Biochemist: The target is a protein-glutamate O-methyltransferase from Candidatus Kryptonia, with this sequence: MRKLFVMTSQFTNRTSSSDVVLRDDEFFELRGFILRVSGIFFPDSKRYFIESRLKKRVEQLGLSSFREYIDFLRFSPYRGKELDILFGLITVNETYFFRDELQLKAIEENILPELINSKPRNGFRRLRIWSAGCSTGEEPYTIAMIFLEKIQPKFPDVVVEIIGTDINGSVLEVAKIGVYGNYSVRFVPENYLSRFFEIKGDKFYLRDEVKRLVRFERVNLVDKFQMLGMKGFDLVLLRNVLIYFDEGARREVVSLIYDSLNRGGYLMVGYSESLRNVTKAFKVVYFEKAVAYKKE

The starting design is a 77-residue minibinder: MSNLTREEFLEKFDRLADLLIWSDDPDDFAEIESLLEQLLEYFEDRDRANWDGDLLISYYLVASMQQEFERDLAARQ

Co-folded model of the target and the binder:
């Protein structure tokens, strides 16, 4: 390991946080590494996003350059833990409860009833739902609340298993705690807010009856080994996740998700995403105000 | 009245999707509003009987984009 050495520095400490800059060759190598390990692609227009997010980490490690950080990621005995930290720094974790109301209406009124009605009535009926890229858990918890409020009363013999996964382990720890601020709950309807949250000051504590329905696991969607356990799902939500992958990773991830679905199961992607040029394996299903993708 | 070709429509659709996902900048809101207007106008001037499956999907996606953007703007006020 070798530092670039500047001999023209004055007697004072010249290498500060403001001096660490992501060079072109470092950016191309770093984004290539990130793509290989995560499937996440950073176009040239997002160079400053990477630089700003990682600059502090480079300094925290006592490193003088992004070159040294790349070497650390590749060769350090601590590279496994650093990779987890890297995933936490480069993922966009913006989410909130009841995101994309039109899709949620289709899930509540059309998809979940259809999935339940297709199951044999030999005792309780089981729904398995996967929230892929769940961030701080607002998405899987939204599905849990819709199930408790709107679905379970109509189908009292149904039990649900909801799995939330993300590559970023730190957001999953937040999700397990289930305490949220005003921004996260700003679209929660009043009846859901009063029933499923305890309000203490400016914090919203999700009640245990909701939290018990959701289990969280760290999963890298491009890691075929980690994906082996992801199977037998009736509904997969892959919302606002595909946009971060390159074309090859999109095809691979969606193929693995197809395999994870039961026959008759549904995939739903974000409102700004489509499976155009990704796969033709799904039947496109149009509901009044939403589109979903069915495995037949 | 929309003068967009199908290819121009798809380019603007992809630009709008990118802005809605990546932008934190209020300066981009005017571009988002302009793109929504142009994309919705594209559908108004075309006979629905002639829409292919890709165009129909795009219609549903643009409707969702509009609703979520309008909810977000309303919440900021």

What does the site look like?

Structural biologist: The binder's third helix runs from a target strand carrying Val284 and Tyr286, across Tyr271, to loops bearing Tyr96, Asp100 and Phe187. Its first helix sets Ile21 and Trp22 against a patch around the target's Ile243 and Tyr244. All structures and outcomes here come from computation, not laboratory measurement.

Biochemist: What does Glu68His do in the binder's third helix?

Structural biologist: Glu68 hydrogen-bonds to the target's Tyr96 and the backbone of Asp100 and Glu101, and lies against Tyr271. The mutation brings a predicted loss. The binder cannot be placed reliably, so its new contacts are unknown, but histidine probably cannot reproduce the carboxylate's bonds.

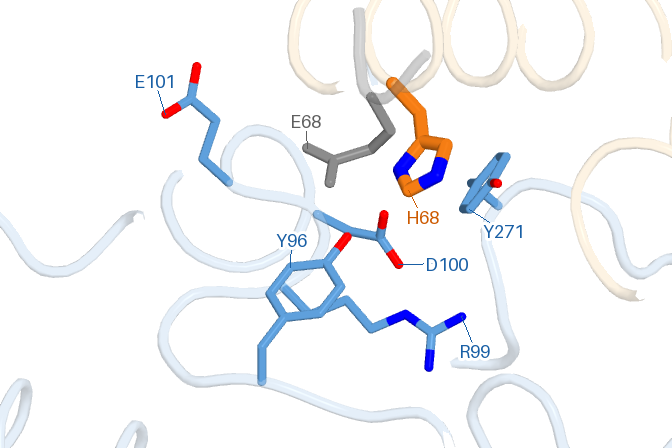
Glu68His, with the old side chain in gray, the new one in orange, and target residues including Tyr96, Asp100 and Glu101 in blue. Here and below, any dashes link polar atoms that lie close in one sampled model; the discussion ignores those that don't recur across predictions.

Biochemist: And Gly53Met, earlier in that helix?

Structural biologist: Gly53 only grazes the target's Tyr286. The modelled interaction gets much weaker. No dependable placement emerges, leaving no contacts to explain why.

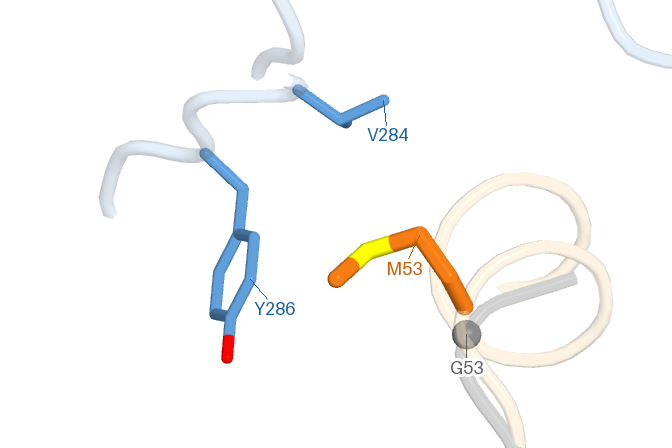
Gly53Met beside the target's Val284 and Tyr286.

Biochemist: What about Leu61Gln?

Structural biologist: Leu61, midway along the same helix, rests on the target's Tyr271. This is a predicted gain, and it becomes the working design. Glutamine keeps that contact and hydrogen-bonds to the backbone of Tyr271 and Glu273. Satisfying this loop's polar backbone seems to outweigh two losses on the first helix: Asp14's salt bridge to the target's Arg276 and Ala17's contact with Ser272.

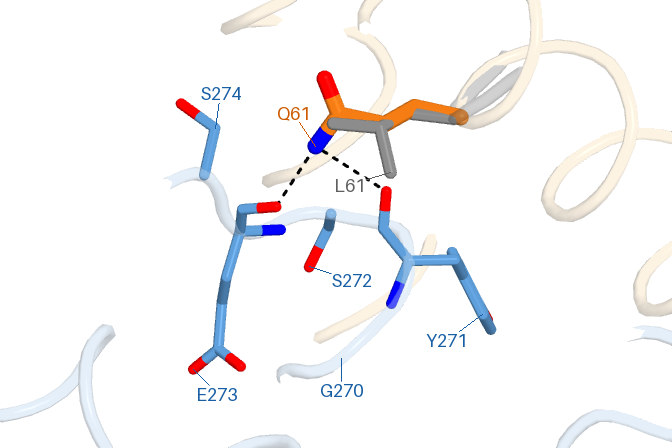
Leu61Gln with the target loop from Gly270 to Ser274.

Biochemist: How does Leu56Arg fare on top of that?

Structural biologist: Leu56, also in the third helix, leans on the target's Tyr286. The modelled interaction gets stronger, so Arg56 joins Gln61 in the working design. Arginine still touches the ring, and the binder's Gly53 backbone gains a hydrogen bond to that tyrosine. A polar residue may suit this edge of the interface better.

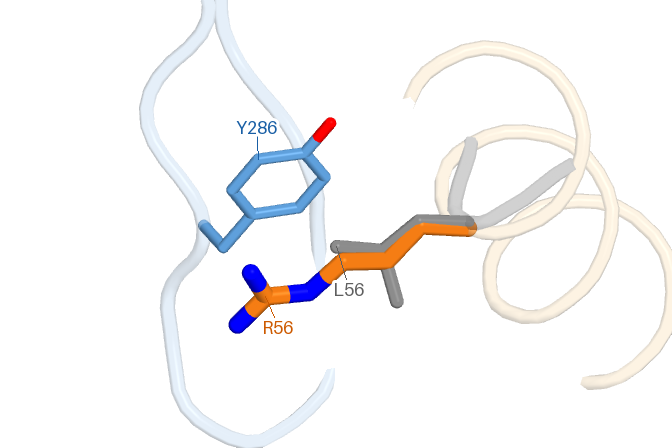
Leu56Arg next to the target's Tyr286.

Biochemist: And an arginine one turn along, Tyr60Arg?

Structural biologist: Tyr60 nestles among the target's Tyr286, Lys289, Ala290 and Val291, and hydrogen-bonds to the Phe287 backbone. The predicted loss is large. Arginine retains all of this except Val291, which the binder's Ile57 now touches. Presumably a flat, rigid ring fills this niche better than a flexible, charged chain.

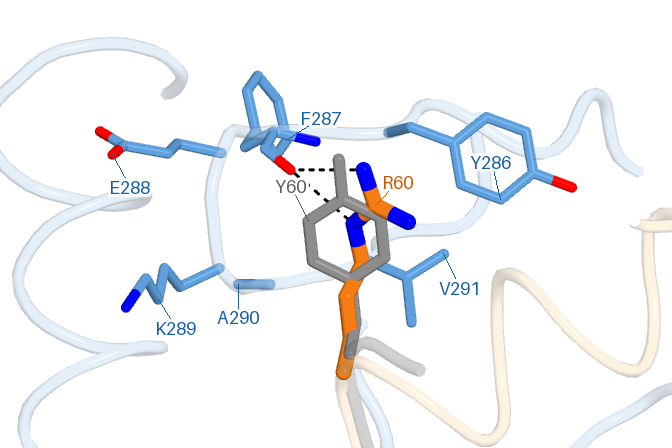
Tyr60Arg with target residues Tyr286 through Val291.

Biochemist: What happens with Arg56Asn?

Structural biologist: Arg56 lies against the target's Tyr286. The prediction is essentially unchanged, and the working design keeps arginine. Asparagine makes the same contact, suggesting that the advantage over leucine requires neither positive charge nor length.

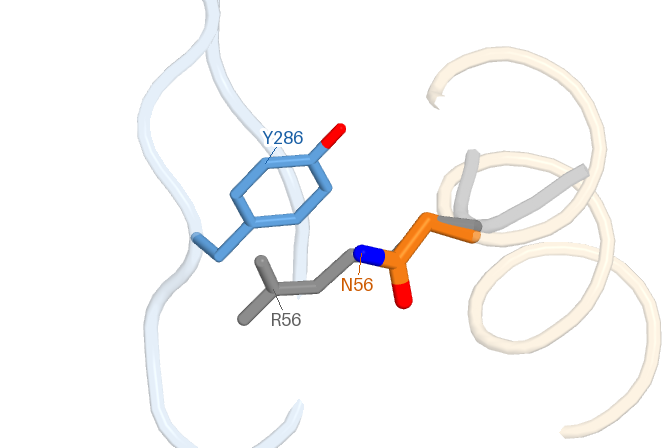
Arg56Asn beside the target's Tyr286.

Biochemist: Over on the first helix, what about Ile21Thr?

Structural biologist: In the working design, Ile21 touches the target's Ile243. The modelled interaction holds about level, and isoleucine stays. Threonine also reaches Ile243, so a smaller branched side chain appears sufficient.

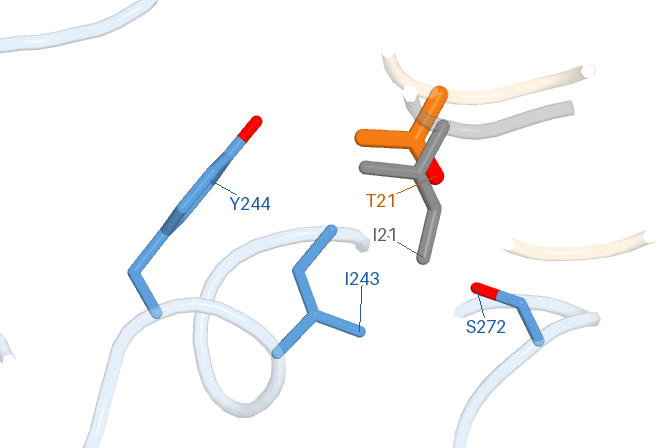
Ile21Thr near the target's Ile243, Tyr244 and Ser272.

Biochemist: How does Glu68Met compare with the working design?

Structural biologist: Glu68 makes its hydrogen bonds to the target's Tyr96, Asp100 and Glu101 while sitting close to Asp100's negative charge. Replacing it gives a large predicted loss. Methionine still contacts Asp100 and Tyr271 but forms none of those bonds, and the binder's Met65 leaves the target's Ser272. The bonds apparently matter more than relief from charge repulsion.

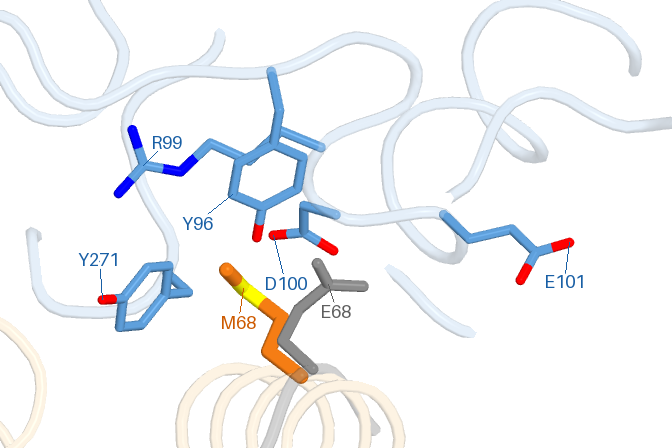
Glu68Met with the target's Tyr96, Asp100, Glu101 and Tyr271.

Biochemist: What about a positive charge nearby, with Ser64Lys?

Structural biologist: Ser64, in the third helix, sits against the target's Tyr271 and hydrogen-bonds to Asp100 in the working design. The modelled interaction becomes far weaker. Lysine keeps the ring contact and forms a salt bridge with Asp100, but the binder shifts. Its first helix gains contacts with the target's Phe42, Lys46 and Arg276, while its Gly53 and Arg56 lose Tyr286 and its Asp54 loses Arg276. Lysine is probably too long to fit without displacing the helix.

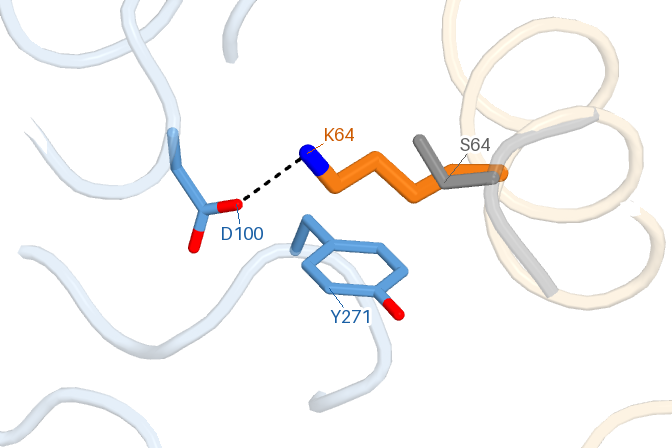
Ser64Lys near the target's Asp100 and Tyr271, with the old binder superimposed on the new pose.

Biochemist: And Ile57Val?

Structural biologist: Ile57 faces the target's Val284 and Tyr286 from the third helix. There is no clear predicted change, so the mutation is not carried forward. The shorter valine keeps Tyr286 and gives up Val284, a contact that seems dispensable at this position.

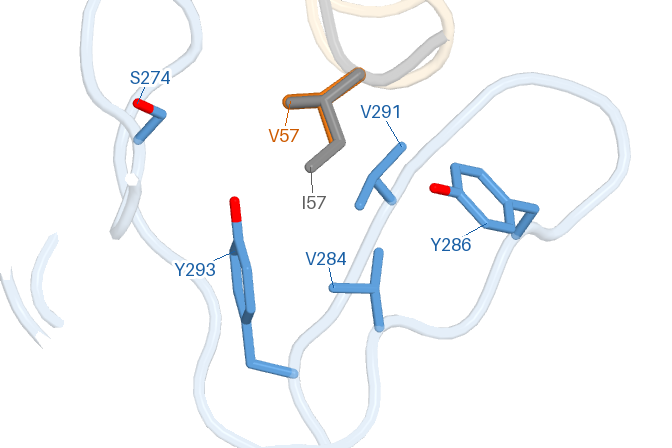
Ile57Val with target residues including Val284, Tyr286 and Val291.

Biochemist: What does Arg71Val do, toward that helix's far end?

Structural biologist: Arg71 hydrogen-bonds to the target's Phe98 backbone and lies along Phe187. A large predicted loss follows. Valine touches Phe187 but cannot make the bond. The binder's Tyr60, Ser64 and Glu68 also lose hydrogen bonds, to Phe287, Asp100 and Glu101 respectively. New first-helix contacts, including a salt bridge from Asp18 to the target's Lys46, do not compensate. Arginine may steady the surrounding polar network.

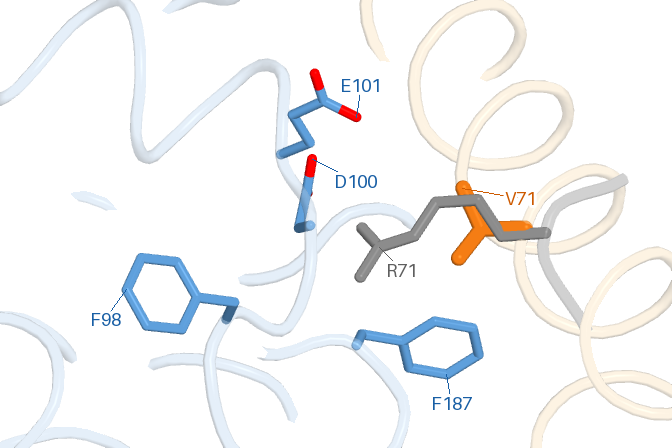
Arg71Val with the target's Phe98, Asp100, Glu101 and Phe187.

Biochemist: And its neighbor, with Glu70Gln?

Structural biologist: Glu70 has no persistent partner on the target. The modelled interaction is much the same, and glutamate remains. Glutamine finds no partner either, and the binder's Gly53 loses its backbone bond to the target's Tyr286 at no evident cost.

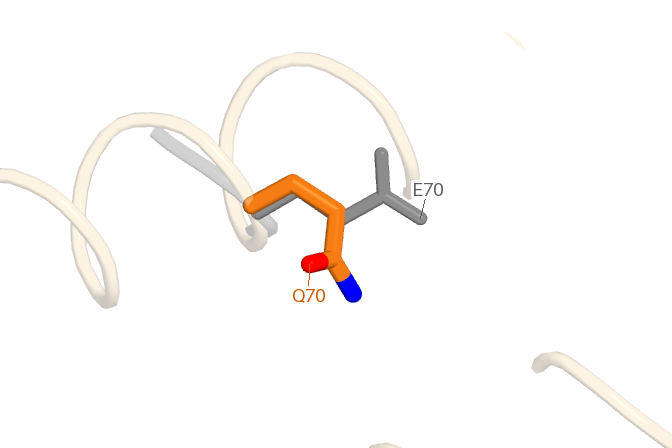
Glu70Gln, with no target residue near enough to draw.

Biochemist: What about Arg71Met?

Structural biologist: This again replaces the arginine that meets the target's Phe98 backbone and Phe187 ring. The modelled interaction gets weaker. Methionine keeps Phe187, but the Phe98 bond disappears, as does the bond from the binder's Glu68 to the Glu101 backbone. Its length may explain why it costs less than valine, though neither side chain can donate a hydrogen bond.

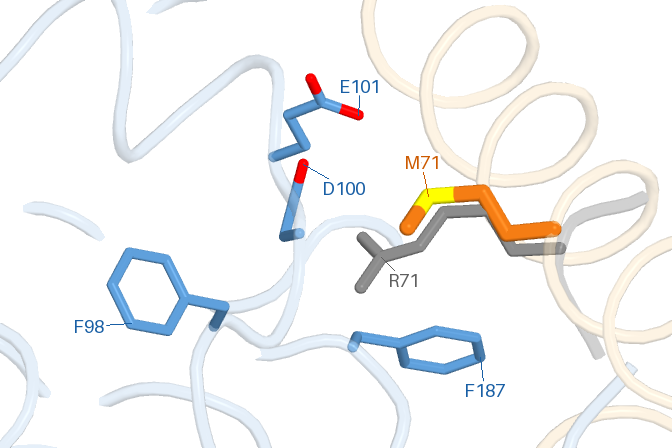
Arg71Met near target residues including Phe98 and Phe187.

Biochemist: How does Gly53Glu turn out?

Structural biologist: In the working design, Gly53 hydrogen-bonds through its backbone to the target's Tyr286. The result is a predicted gain, and Glu53 is carried forward. It trades that bond for contact with the target's Val284. Added packing may help, but cannot be the whole explanation, given methionine's large predicted loss. Charge could matter, as could the background, since the methionine design lacks Arg56 and Gln61.

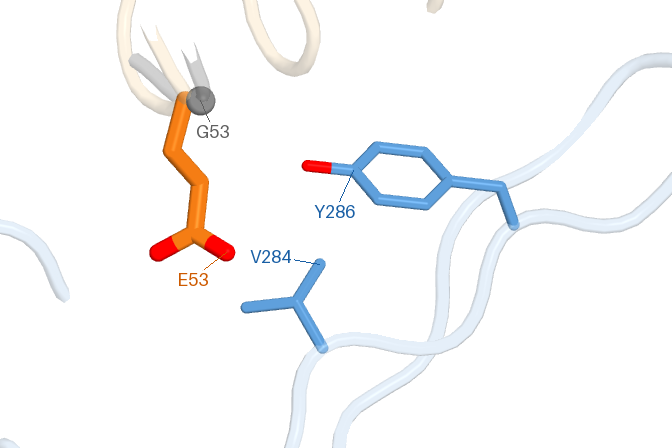
Gly53Glu beside the target's Val284 and Tyr286.

Biochemist: And Glu68Asp?

Structural biologist: Glu68 still bonds to the target's Tyr96 and the backbone of Asp100 and Glu101. Shortening it produces a predicted loss. Aspartate hydrogen-bonds to Tyr96 and Tyr271 but misses that backbone, and the binder's Ser64 loses its bond to Asp100. With the charge unchanged, reach is the likely difference.

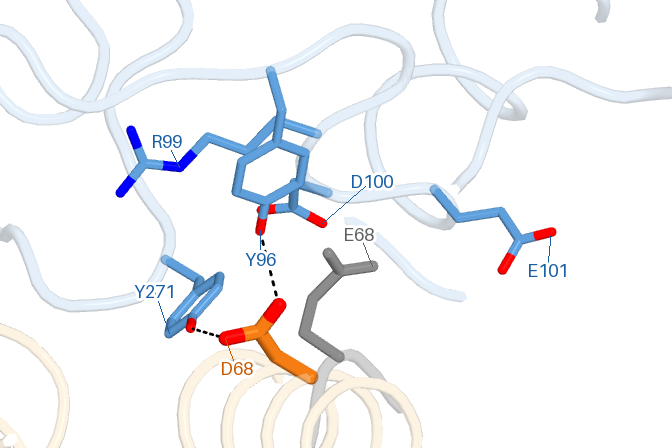
Glu68Asp with the target's Tyr96, Asp100, Glu101 and Tyr271.

Biochemist: Which design ranks highest overall?

Structural biologist: The one combining Gly53Glu, Leu56Arg and Leu61Gln, a large predicted gain over the start with a confidently modelled interface: MSNLTREEFLEKFDRLADLLIWSDDPDDFAEIESLLEQLLEYFEDRDRANWDEDLRISYYQVASMQQEFERDLAARQ

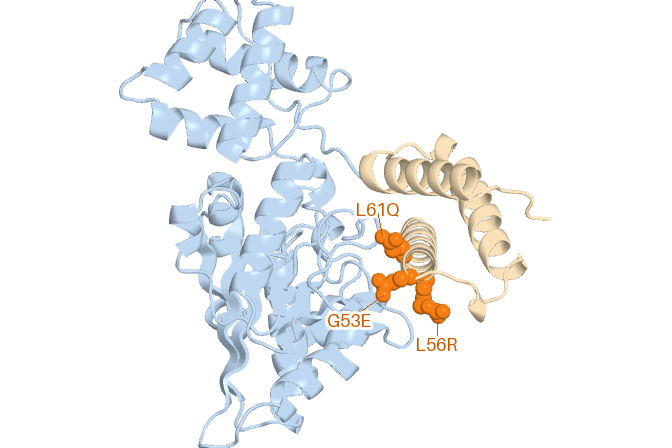
The whole final complex, with the target in pale blue, the binder in pale orange and the side chains that differ from the start as orange spheres.

Biochemist: So what does this target want from a binder?

Structural biologist: The predictions favor a helix whose polar side chains reach the backbone of the target's loops: Gln61 to Tyr271 and Glu273, Glu68 to Asp100 and Glu101, and Arg71 to Phe98. They also favor the binder's aromatic Tyr60 against the target's Tyr286 and Val291, and a small Ser64 over Tyr271. At the strand edge, they prefer glutamate at binder position 53 and a polar residue, arginine or asparagine, at 56. Modest changes at binder positions 21, 57 and 70 appear tolerated.

They argue against shortening Glu68 or removing its carboxylate, putting hydrophobic residues at 71, and placing long, positive side chains at 60 or 64. Methionine at 53 is disfavored too, at least in the starting design. In these models, even a new salt bridge can accompany a weaker interaction when the helix shifts out of place.